# A nanobody against a Uma2 family endonuclease

The target is a Uma2 family endonuclease from Emticicia, or possibly one domain of it.

Target sequence: MVLETTKKTAKNKIPEEFIYEVMDGEPVYYKGYKEAVKKQLNAEEIMGSSSLQSELVNFILEIIHIFYDKKKYRIHTNESGLKLGYKDTLAGDILVYDKQVLTPDKITTKYSDVPPKYIIEVDTNADLSETSFMEYLTRKTGKLFEFGVEKVFWVVTATQQVIVTSPNEDWLIKDWNKDVELFDGININIGKYLEEEGIKL

Starting nanobody, numbered sequentially along the chain: QVQLQESGGGLVQAGGSLRLSCAASGSISSNAITTWYRQAPGKQREWVATMSSSGFKLYASSVEGRFTLSRDNAKNTVYLQMNSLKPEDTAVYYCNLLNRGKNYWGQGTQVTVSS

All structures and binding outcomes here are computational predictions, and none has been measured.

## Step 1: F56→D

If we introduce F56→D, the prediction is looser binding than in the starting design. In the binder's CDR2, F56 lies against I66 and F67, two hydrophobic residues on a target helix. Aspartate replaces its ring with a short, charged side chain. The variant has no reliable pose, so we cannot tell how that contact changes or whether the cost is peculiar to this sequence. The starting design stays.

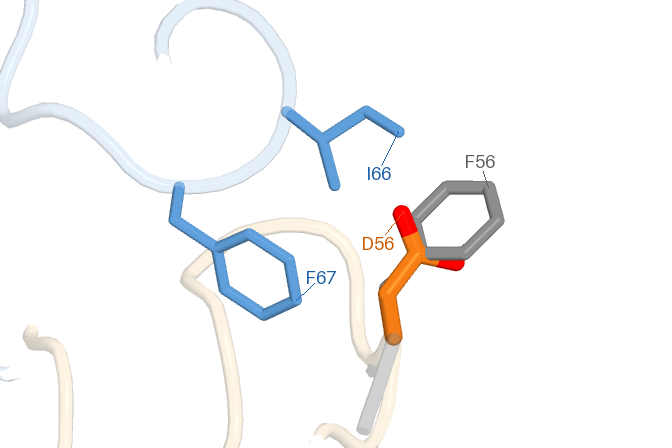
F56→D, overlaid on the earlier pose beside target I66 and F67, with the old side chain gray, the new one orange and target residues blue. Dashes in these pictures mark polar contacts in a single prediction; some don't hold up in repeat predictions, and the text doesn't count them.

## Step 2: T35→N and F56→L

After T35→N and F56→L, the binder shows a predicted loss in affinity relative to the starting design. Its T35, in CDR1, only grazes the target loop at D184 and G185, and asparagine makes that position more polar. Leucine keeps position 56 hydrophobic but removes the flat ring facing target I66 and F67. The model cannot place this variant with confidence, and the loss cannot be assigned to either substitution. Neither is kept.

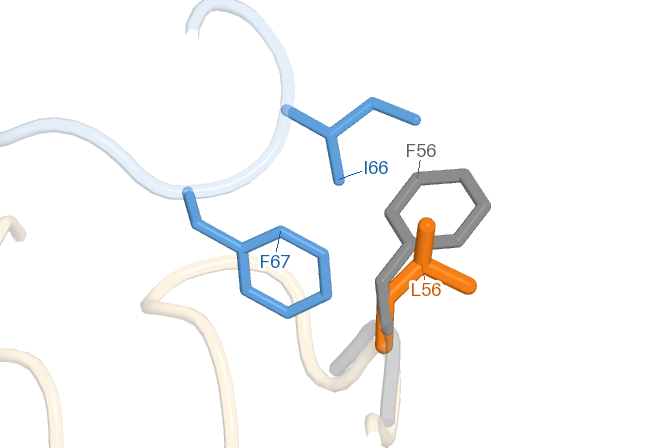
F56→L, overlaid on the earlier pose beside target I66 and F67.

## Step 3: T50→S and G101→A

Modeling suggests that, with T50→S and G101→A, the binder retains about the same affinity. In CDR2, serine preserves threonine's hydrogen bond to the backbone of target G185 and also touches target F67. Both side chains carry a hydroxyl, which is probably what this site needs.

In CDR3, the backbone of G101 hydrogen-bonds to target K72. Alanine rests against K72 and makes its backbone bond to target D69 instead. With contacts exchanged for no clear gain, the starting design remains the best so far.

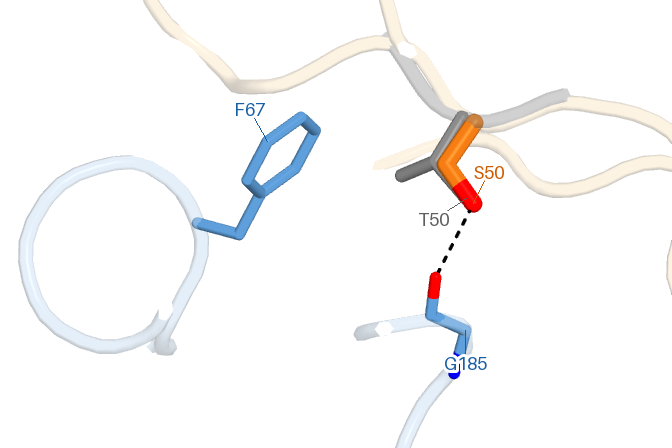
T50→S with target F67 and G185.

## Step 4: S53→R

For S53→R, the model expects binding to strengthen. Neither serine nor arginine at this CDR2 position makes a lasting contact with the target, so direct contacts do not explain the gain. Arginine might alter the loop's conformation or the long-range attraction to an acidic patch, but both ideas are conjecture. R53 is carried forward.

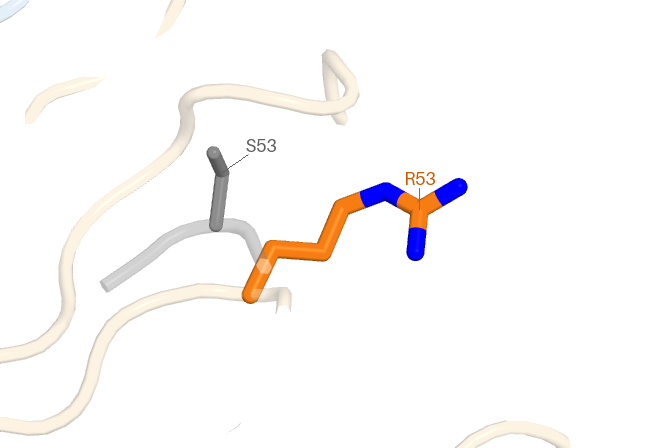
S53→R, with no target residue near enough to be drawn.

## Step 5: L98→M

If we introduce L98→M, predicted binding holds level with the best design so far. In the binder's CDR3, L98 lies against D69 and D184, which belong to separate target loops, and methionine touches the same residues. The side chains are similar in size and both nonpolar, so they plausibly fill this space equally well. Leucine stays.

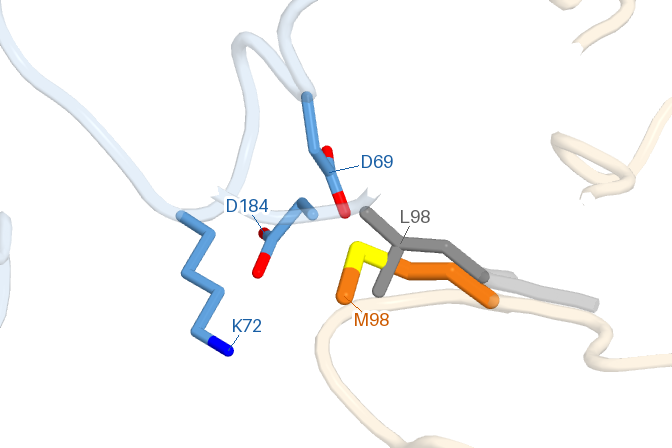
L98→M among target D69, K72 and D184.

## Step 6: I33→L and L58→M

After I33→L and L58→M, the binder shows a large predicted loss in affinity, and no dependable pose emerges. In the best design so far, I33 of CDR1 brushes target F67 and Y68, while L58 of CDR2 sits against target F67 and N187.

Both substitutions preserve hydrophobicity but change shape. Leucine moves isoleucine's branch away from the backbone, and methionine has no branch at all. Even conservative changes can upset a fit, though this pair does not reveal which is responsible. Both are dropped.

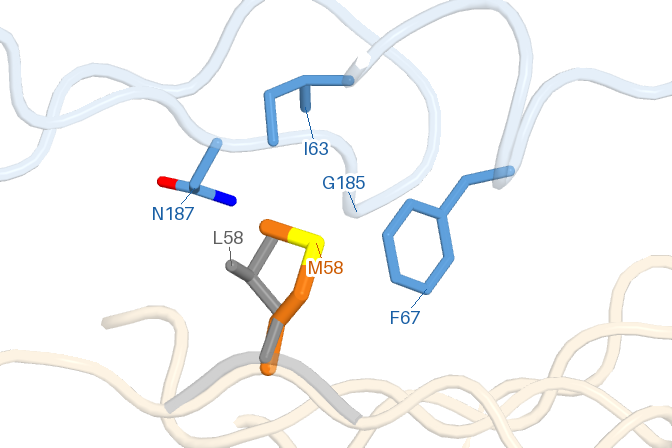
L58→M, overlaid on the earlier pose near target I63, F67, G185 and N187.

## Step 7: S52→D and G101→R

Modeling suggests that, with S52→D and G101→R, the binder loses much of its affinity. S52 in CDR2 rests on target F67, and the backbone of G101 now hydrogen-bonds to target D69. Each substitution puts a larger, charged side chain where a small one approaches the target closely. Crowding at either site is plausible, but the variant's placement is too uncertain to show it. Neither is kept.

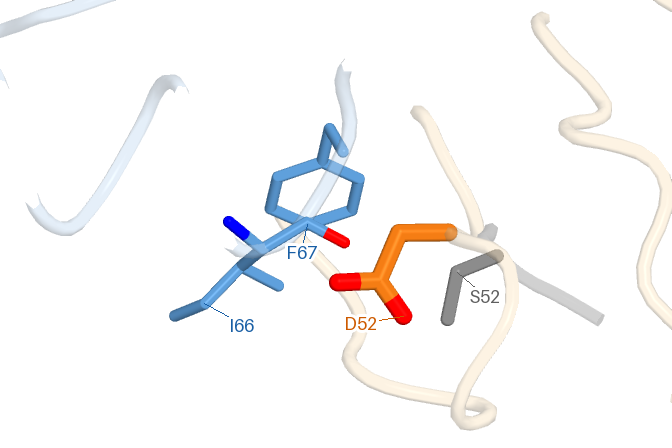
S52→D, overlaid on the earlier pose beside target I66 and F67.

## Step 8: F56→D and L58→M

For F56→D with L58→M, the model expects binding to strengthen. The binder's D56 still lies against target I66 and F67. Its M58 keeps leucine's contacts with target F67 and N187 and also reaches I186, perhaps because a longer, flexible chain fits better between helix and strand. Elsewhere, binder L98 loses touch with target D69.

Both substitutions appeared in variants predicted to bind less well: D56 without R53 or M58, and M58 alongside L33. Their effects seem to depend on the surrounding sequence, and neither can take sole credit here. Both are carried forward.

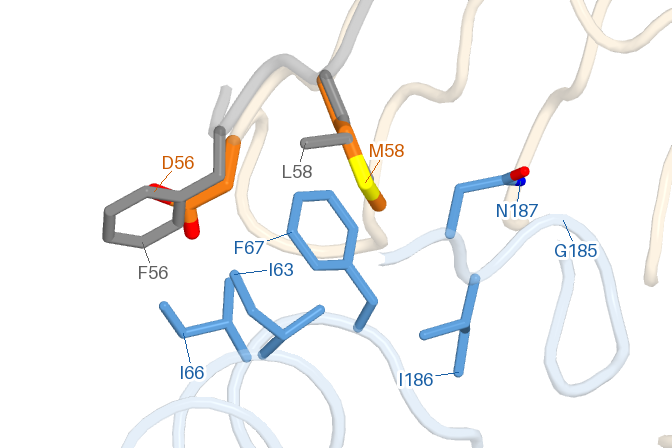
F56→D and L58→M with target I66, F67, I186 and N187.

## Step 9: S52→V

If we introduce S52→V, the prediction is much looser binding, with no trustworthy pose. A hydrophobic valine might seem a natural partner for target F67, which the binder's serine touches. Valine, however, branches next to the backbone and lacks a hydroxyl. Since this substitution stands alone, it implicates position 52 directly, and the site probably needs serine's small size, its hydroxyl or both. S52 stays.

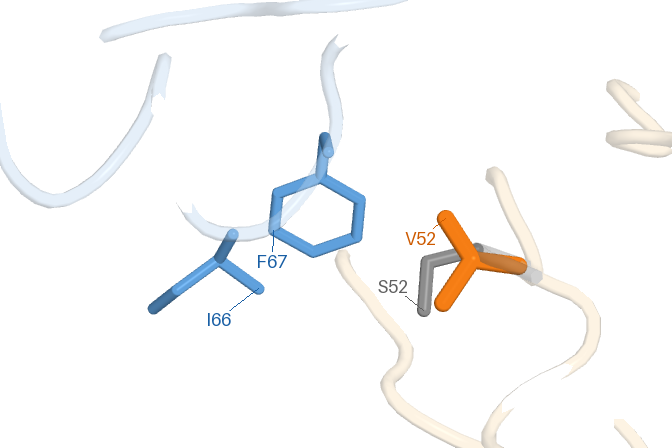
S52→V, overlaid on the earlier pose beside target I66 and F67.

## Step 10: R100→G and N103→M

After R100→G and N103→M, the binder shows a predicted gain in affinity over the best design so far. Both positions are in CDR3. R100 has no persistent partner, whereas glycine lightly touches target D69 and K71. N103 only skims target K72, whereas methionine settles against target D184.

Other contacts appear too: binder T50 meets target F67, binder S52 reaches target I66, and binder L98 regains target D69. A more flexible loop and an added nonpolar contact may together let the binder seat more closely, though their contributions cannot be separated. Both substitutions are kept.

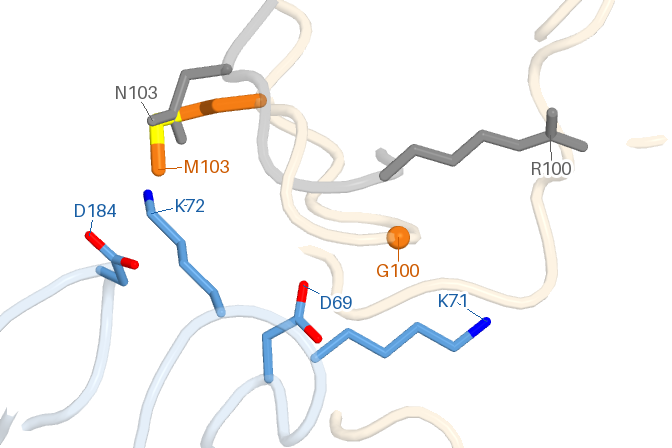
R100→G and N103→M with target D69, K71, K72 and D184.

## Step 11: S52→Y and G100→K

Modeling suggests that, with S52→Y and G100→K, the binder suffers a steep loss of affinity and has no well-defined pose. Tyrosine puts a large ring where serine fits against target I66 and F67. Lysine restores a long, positive side chain near target D69 and K71. The result of step 9 makes crowding at position 52 a reasonable suspect, but lysine may also contribute. Both are discarded.

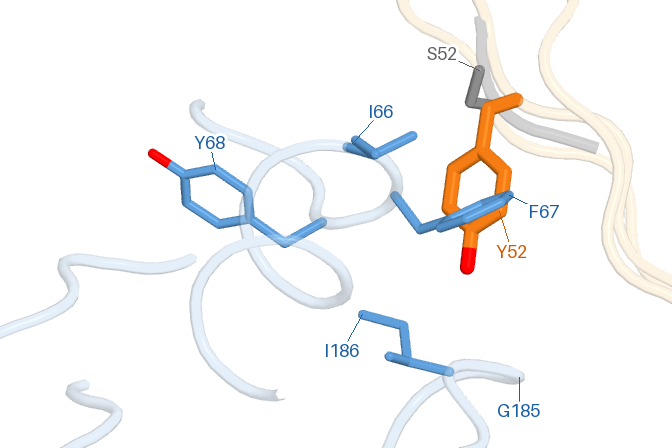
S52→Y, overlaid on the earlier pose near target I66, F67 and Y68.

## Step 12: M58→Y and M103→E

For M58→Y with M103→E, the model expects binding to fall sharply. Tyrosine brings a rigid ring to the space that methionine occupies among target F67, I186 and N187. Glutamate brings a negative charge to a position touching the acidic target residue D184. Poor fit and charge repulsion are both plausible, and no credible pose is available to distinguish them. Both methionines stay.

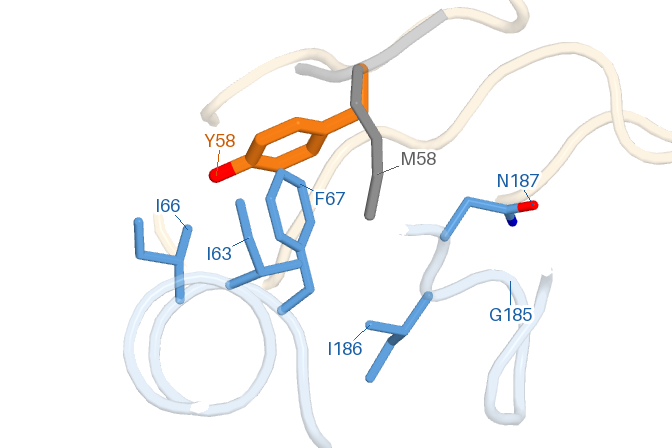
M58→Y, overlaid on the earlier pose near target F67, I186 and N187.

## Step 13: T35→L and N99→Q

If we introduce T35→L and N99→Q, the prediction is looser binding. Leucine touches target G185 as the binder's T35 does, but binder T50 no longer packs against that glycine. In CDR3, glutamine loses the faint contact that N99 makes with target D69. The bulkier leucine may disturb the fit around G185, although the change in CDR3 could matter as well. Neither is retained.

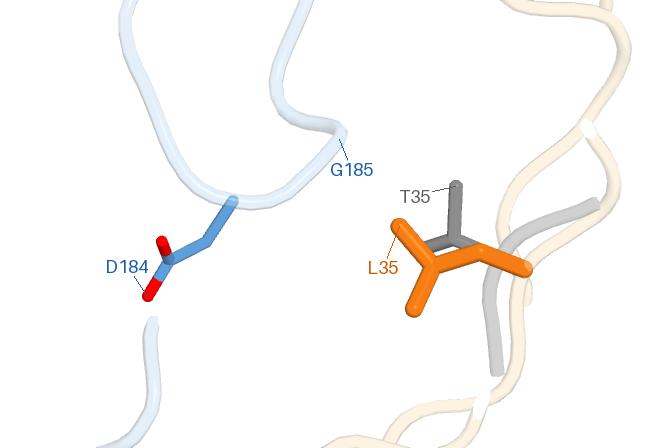
T35→L beside target D184 and G185.

## Step 14: S52→L and G101→R

After S52→L and G101→R, the binder shows a large predicted loss in affinity and cannot be placed reliably. Leucine adds bulk where S52 meets target I66 and F67. Arginine replaces the glycine whose backbone bonds to target D69, close to the positive K71 and K72 of the same loop. R101 has appeared only alongside a replacement of S52, so its own effect remains unknown. Both are dropped.

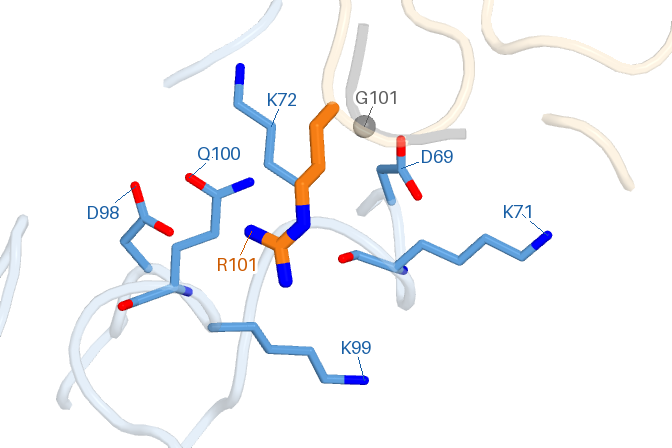
G101→R, overlaid on the earlier pose near target D69, K71 and K72.

## Step 15: D56→E and L98→Y

Modeling suggests that, with D56→E and L98→Y, the binder loses affinity. Glutamate keeps aspartate's contacts with target I66 and F67. Tyrosine touches target D184 but gives up leucine's contact with target D69, and binder M103 also comes away from D184. These changes suggest that the ring fits CDR3 poorly, though a cost from glutamate cannot be excluded. Neither is kept.

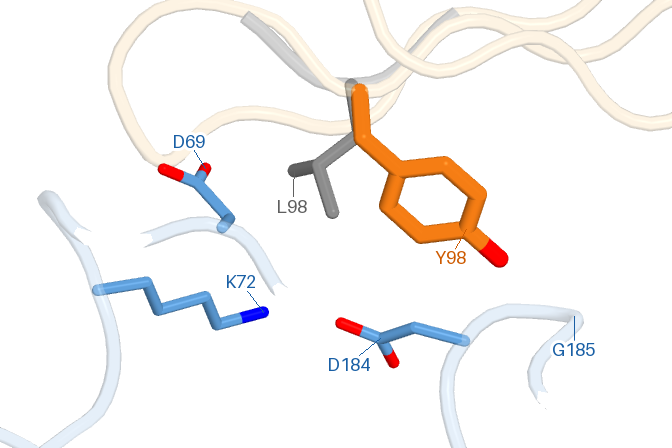
L98→Y among target D69, K72, D184 and G185.

## The resulting design

The best design overall comes from step 10 and carries S53→R, F56→D, L58→M, R100→G and N103→M. It has a confidently modeled interface and is predicted to bind far better than the starting nanobody.

Final sequence: QVQLQESGGGLVQAGGSLRLSCAASGSISSNAITTWYRQAPGKQREWVATMSRSGDKMYASSVEGRFTLSRDNAKNTVYLQMNSLKPEDTAVYYCNLLNGGKMYWGQGTQVTVSS

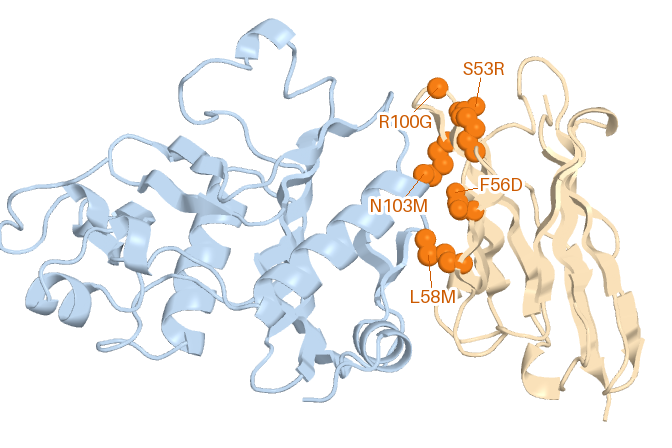
The final complex, with the target pale blue, the binder pale orange and the side chains that differ from the start as orange spheres.

## What this target wants

The predictions favor a binder whose CDR2 covers target I66 and F67, with a small serine at 52 and a flexible methionine at 58 that extends to target I186. Position 56 need not be aromatic, since aspartate serves alongside R53 and M58. R53 itself is favored without an evident contact.

At target G185, the favored arrangement is a hydroxyl at binder position 50 and threonine at 35. The binder's framework adds hydrogen bonds from Y37 and W47 to the G185 backbone, from Y37 to target E181, and from S61 to target D179 and N189. Binder E64 forms a salt bridge with target K192. These framework residues were never varied, so their importance is inferred from structure alone.

Around target D69 and D184, the predictions favor keeping binder I33, leucine or methionine at 98, and G100 together with M103. A small residue at 101 offers its backbone to D69.

The clearest thing to avoid is a larger side chain at 52, as every such variant is predicted to bind far worse. Rings at 58 or 98, leucine at 33 or 35, an acid at 103 and long, positive side chains at 100 or 101 also warrant caution, though the evidence for each comes only from paired substitutions.